Side-chain substitutions in a nanobody against CsgC

A β-strand surface that mixes hydrophobic side chains with arginine, lysine and glutamine poses a chemical problem: a binder has to cover the greasy parts without stranding the polar groups beside them. The site studied here, on the curli assembly protein CsgC from Hymenobacter, was such a surface, bordered by a loop. The binder was a 112-residue nanobody, numbered sequentially along its chain. All structures and all effects on binding came from computation, and none was measured.

Target sequence: MKRVPLVLAALLAQPGGAFVQVPVPPCQARLELTQHDQLLTVAGHCRSTAPAPAHYRYQLLVTRQSRAGRSQNSQGGEFMLLPNQDLVLSQVRVSALAHDEYQAKLLIFDLQGQIVARDSAGQGTAMH

Starting nanobody: EVQLVESGGGLVQAGGSLRLSCVASGIIDGLEVAAWYRQPPGNERDWVATIVEDRPSYADSVKGRFTVSRDNAKNTLYLQMNSLEPEDTATYYCWDIFEDIWGQGTLVTVSS

In the starting model, the binder's CDR3 lay against target K105, L107, I115 and R118. CDR2 reached from target Q59 and Q72 to the loop around G113, which framework W47 also touched, and D29 in CDR1 paired with target R70. Each variant was built on and compared with the baseline, the best design up to that point.

Binding after F98L, in CDR3, was predicted to be weaker. The phenylalanine had rested against target K105, L107, R118 and S120. Leucine instead touched target L61 and made a backbone hydrogen bond to K105, while the binder shifted and lost its salt bridge to R70. The smaller side chain probably could not cover the surface that the flat ring had.

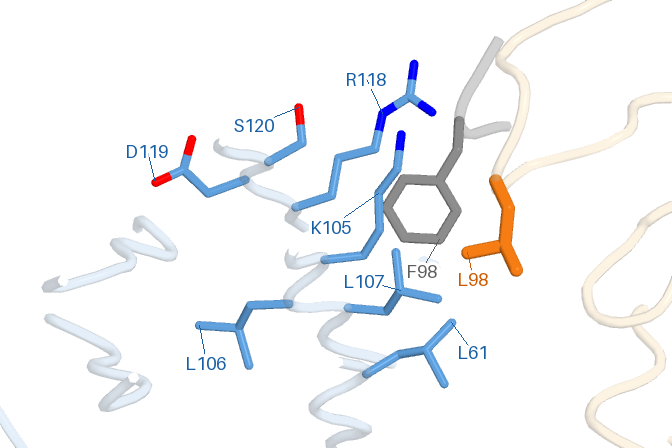
F98L near target L61, K105, L107 and R118, with the old side chain in gray, the new one in orange and target residues in blue. Throughout, dashed lines are the polar contacts of just the one model drawn; some don't hold up in repeat predictions, and the text doesn't count them.

For V52S, in CDR2, the model expected binding to fall. Valine had sat against target L107 and F109, and with serine the complex could not be placed reliably. A small hydroxyl side chain was presumably a poor partner for these hydrophobic residues.

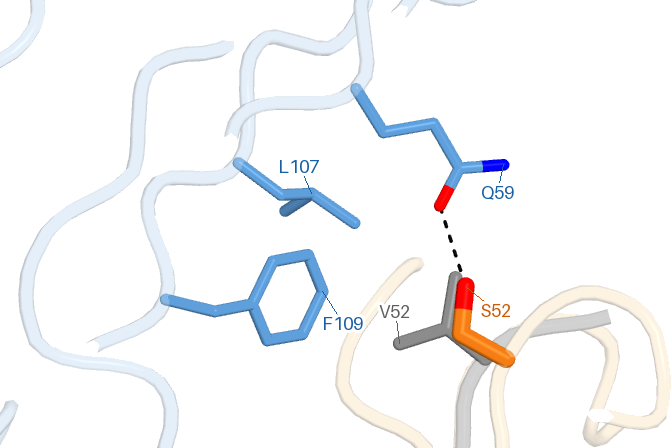
V52S beside target Q59, L107 and F109.

In silico, the I97Q+F98V variant's affinity declined steeply relative to the baseline, and no dependable binding geometry emerged. Binder I97 had touched target I115, next to the broad contact made by F98. Making one CDR3 residue polar and shrinking the other likely stripped away hydrophobic contact, though their shares could not be separated.

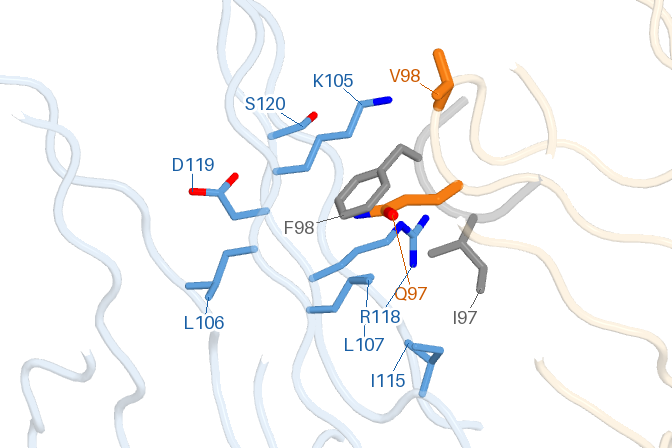
I97Q+F98V overlaid on the baseline pose, with target K105, L107, I115 and R118.

Binding after S57L, in CDR2, was predicted to be much weaker. The binder's serine had nestled against G113 in the target loop, and the leucine variant had no well-defined docking position. Glycine lets a partner come close to the backbone, so there may have been no room for a bulky side chain.

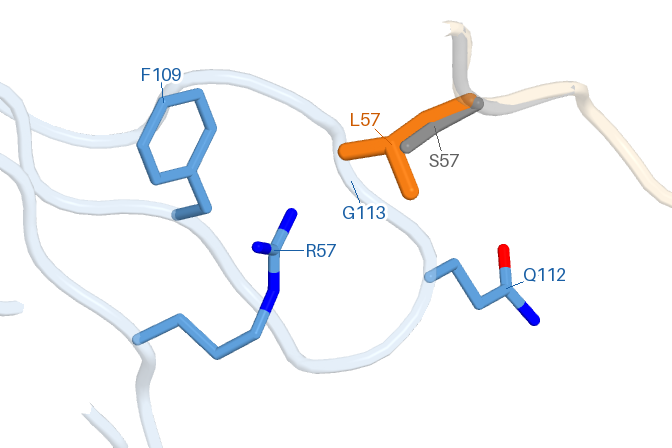
S57L overlaid on the baseline pose, with target R57, F109, Q112 and G113.

For Y58A, the model expected binding to hold. This CDR2 position only grazed target Q112 with either side chain, so the ring appeared to contribute little. The binder shifted, trading some contacts for others with no clear net gain, and the substitution was not kept.

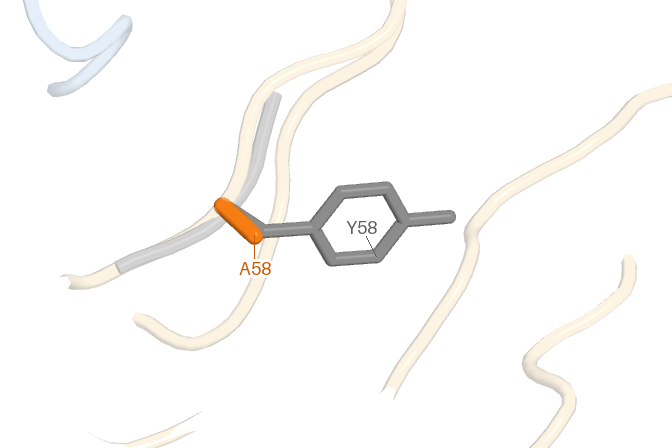
Y58A, with no target residue close enough to be drawn.

In silico, the T50G+S57R variant's affinity dropped far below the baseline's, and its placement was uncertain. T50, in CDR2, had hydrogen-bonded to the backbone of target G113 and touched I115. Glycine removed that side chain, while arginine put a long cation where serine had met the same loop. Either change could have been responsible.

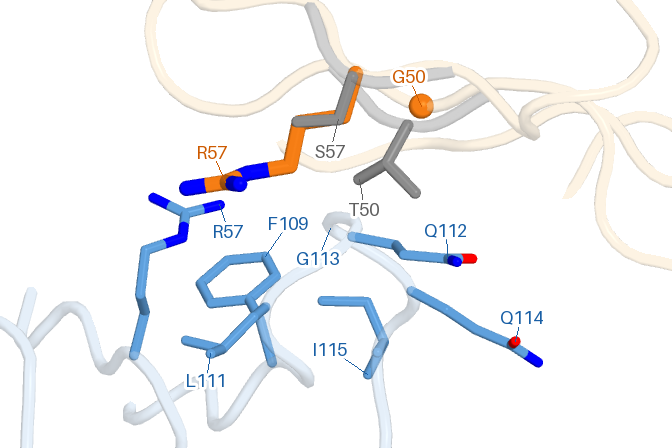
T50G+S57R overlaid on the baseline pose, with target R57, G113 and I115.

Binding after F98L+D100Y was predicted to be much weaker, with no trustworthy model of the complex. D100, in CDR3, had formed a salt bridge with target R118 and touched V4. Since F98L alone had cost less, replacing the carboxylate with a large neutral ring probably added to the damage.

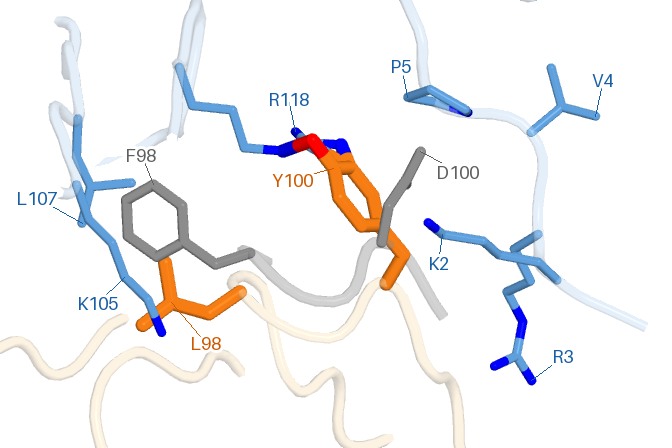
F98L+D100Y with target V4, K105, L107 and R118.

For D29N+S57D, the model expected binding to fall sharply and could not settle on an arrangement. Asparagine removed the charge that had paired with target R70, and aspartate brought a charge up against the G113 loop, where it may have been costly to shield from water. The two effects were not separated.

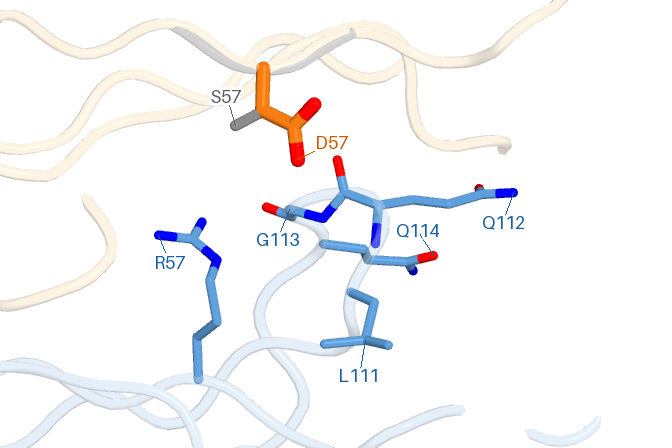
The S57D substitution of this variant overlaid on the baseline pose, with target R57, Q112 and G113.

In silico, the E53D variant's affinity declined relative to the baseline. The CDR2 glutamate had hydrogen-bonded to target Q59 and Q72, whereas aspartate reached only Q59. The binder moved, and its T50 and V52 lost touch with target I115 and L107. With the charge unchanged, shorter reach was the likely cause.

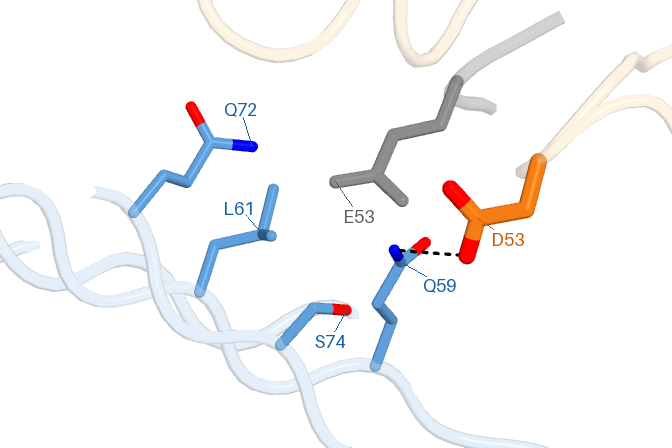
E53D with target Q59, Q72 and S74.

Binding after D29F was predicted to be stronger, and this variant became the baseline. The salt bridge to target R70 gave way to a ring lying across T63, R70, S71 and Q72. An exposed ion pair often yields little because water competes for both charges, whereas a ring can bury the flat and aliphatic parts of polar residues, which may explain the gain. The binder also shifted, bringing its V33 to target L61, V52 to Q59 and R55 to R57.

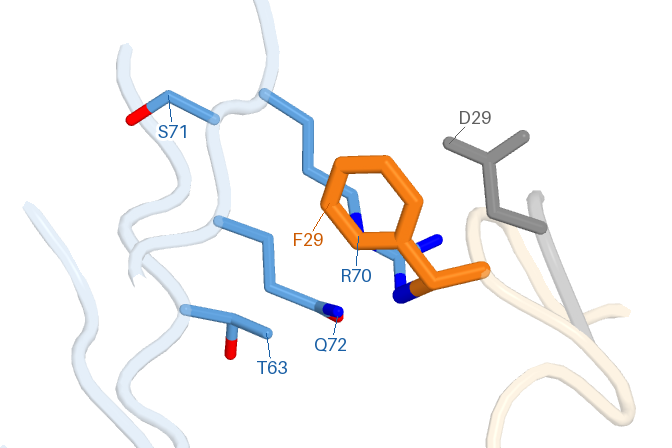
D29F with target T63, R70, S71 and Q72, the earlier binder overlaid on the new pose.

For D100E, the model expected binding to fall steeply. Aspartate had paired with target R118, while the longer glutamate paired with K105 and hydrogen-bonded to S120. Binder F29 also lost contact with target S71. The result suggested that the exact placement of the carboxylate mattered, although these contacts hardly accounted for so large a loss.

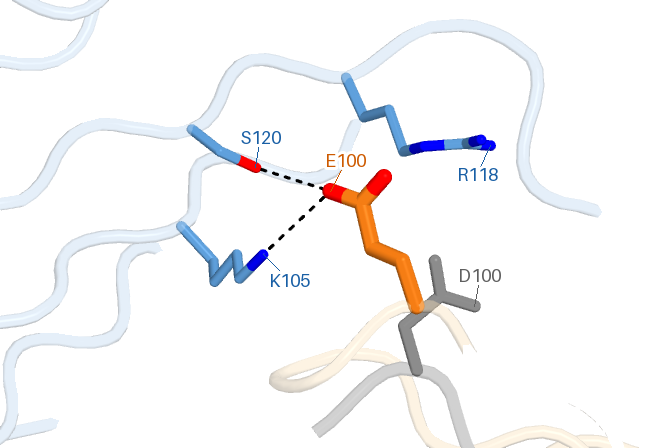
D100E among target K105, R118 and S120.

In silico, the R55E variant's affinity sank well below the baseline's. This CDR2 arginine had lain against target R57 despite their like charges. Glutamate might have formed a salt bridge there, but it made no lasting contact, and the binder shifted, separating its V33 from target L61 and W95 from I115. Arginines can stack through their flat guanidinium groups, and such a contact may have outweighed the repulsion.

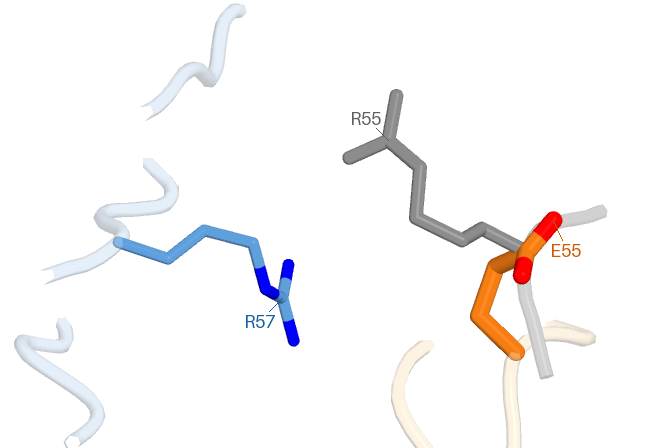
R55E beside target R57.

Binding after E32L, in CDR1, was predicted to be stronger. Glutamate had hydrogen-bonded to target Q72, and leucine instead leaned on L61, with no other contact changes noted. Covering an exposed hydrophobic side chain was apparently worth more than the surface hydrogen bond. The baseline now carried D29F+E32L.

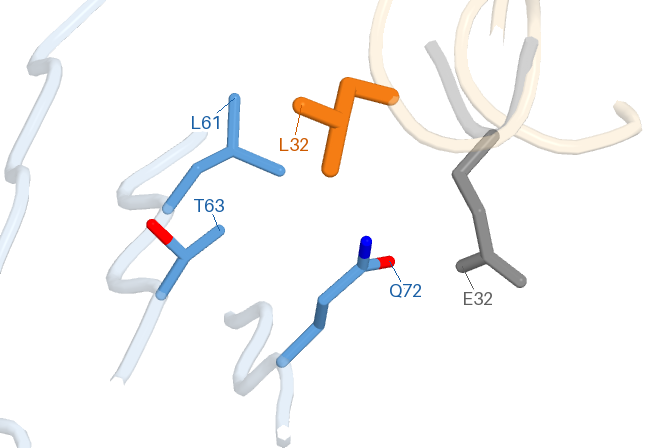
E32L with target L61, T63 and Q72.

For L31T+L32S, the model expected binding to fall. Binder L31 had no persistent target contact, and threonine there gained a hydrogen bond to target Q72. Serine at 32, however, gave up L61 and only brushed Q72. This again suggested a preference for hydrophobic contact at 32, although neither substitution was tried alone.

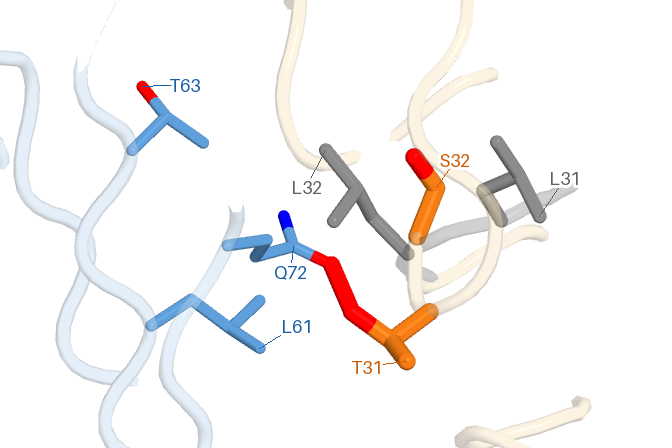
L31T+L32S with target L61, T63 and Q72.

In silico, the F98Y variant's affinity declined relative to the baseline. By this stage the phenylalanine lay against target L61, T63, Q103 and K105. Tyrosine kept those contacts and added hydrogen bonds to T63 and the Q103 backbone, so the contacts alone did not explain the decline. The cost of dehydrating the hydroxyl, or the accompanying shift of the binder, may have exceeded the benefit.

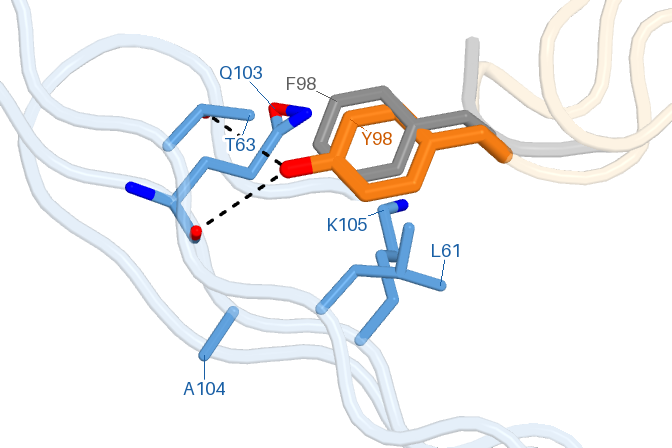
F98Y with target L61, T63, Q103 and K105.

Binding after V33A+I97L was predicted to be stronger, and both substitutions joined the baseline. In CDR1, alanine only skimmed target L61 and L107, which valine had contacted. In CDR3, isoleucine had touched only L107, while leucine spanned L107, F109 and I115. Binder D100 also gained a salt bridge to target K105. The smaller residue may have made room for leucine to spread over the hydrophobic patch, but the gain could be credited only to the pair.

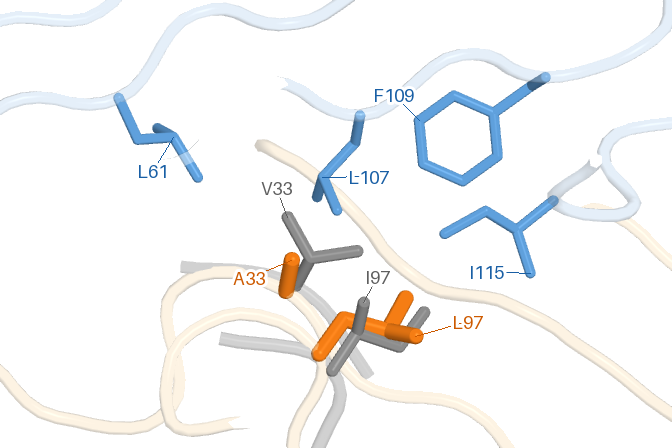
V33A+I97L with target L61, L107, F109 and I115.

For W95I, in CDR3, the model expected binding to fall. Tryptophan had lain against target I115 and R118, and isoleucine kept no regular contact. As the binder shifted, its L97 left target L107, and F98 moved from T63 and Q103 toward Q59 and L107. The large indole seemed to provide reach and to help position the rest of CDR3.

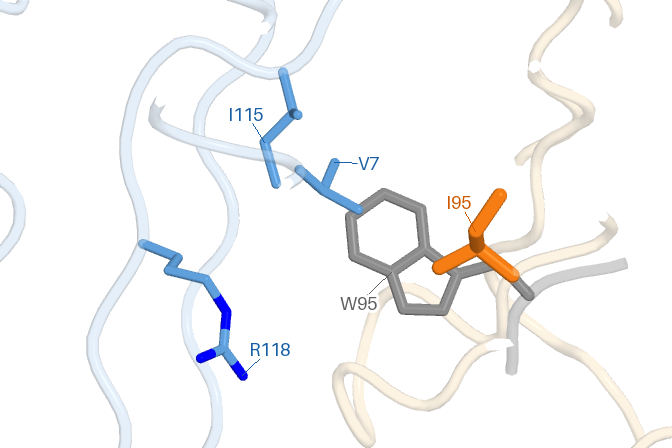
W95I with target V7, I115 and R118.

In silico, the T50L+S57G variant's affinity declined steeply relative to the baseline, leaving no credible docked structure. Binder T50 had touched target F109 and hydrogen-bonded to the G113 backbone, while S57 sat against G113. Leucine lacked the hydroxyl and glycine lacked a side chain altogether, so the fit to the loop was probably disturbed by one or both.

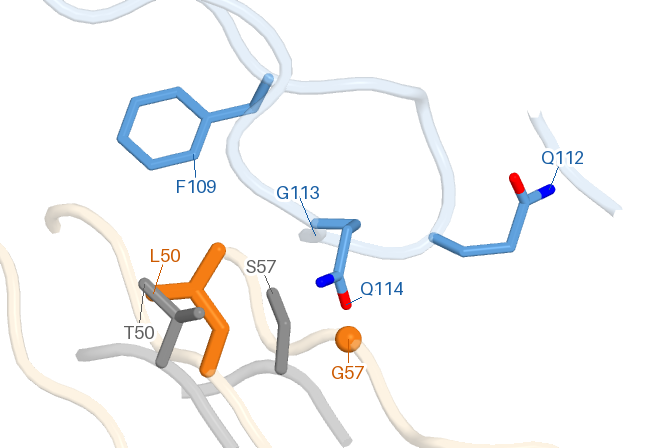
T50L+S57G with target F109, Q112, G113 and Q114.

The best design overall was therefore D29F+E32L+V33A+I97L. Its predicted binding was far stronger than that of the starting nanobody, and its interface was modelled with confidence.

Final nanobody: EVQLVESGGGLVQAGGSLRLSCVASGIIFGLLAAAWYRQPPGNERDWVATIVEDRPSYADSVKGRFTVSRDNAKNTLYLQMNSLEPEDTATYYCWDLFEDIWGQGTLVTVSS

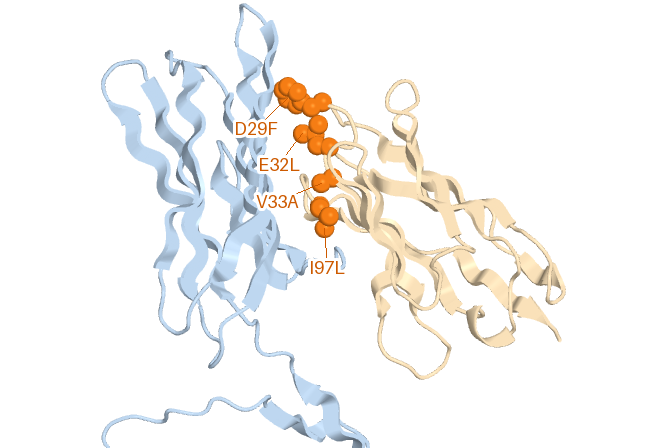
The final complex, with the target in pale blue, the binder in pale orange and the side chains that differ from the start as orange spheres.

The predictions favored hydrophobic coverage across the target's strands. That meant an aromatic ring at binder position 29 over target T63 and R70, phenylalanine at 98 against L61, T63, Q103 and K105, and tryptophan at 95 against I115 and R118. Aliphatic side chains suited the rest: valine at 52 beside target F109, and leucine at 97, together with alanine at 33, over L107, F109 and I115. Leucine was also favored at 32, although its contact with target L61 was not among the main ones in the final model.

Around this core, the predictions favored polar residues of particular length and shape. These were aspartate at binder position 100 between target K105 and R118, glutamate at 53, which ended up hydrogen-bonded to target S74, and arginine at 55 against target R57. At the G113 loop, flanked by binder W47, they favored keeping the small hydroxyl side chains of T50 and S57, though only position 57 was changed alone. The changes to avoid were bulk at 57, smaller side chains at 95 and 98, a polar residue at 52, a different length of acid at 53 or 100, and hydrogen bonds or opposite charges added without regard to the surface contact and fit already in place.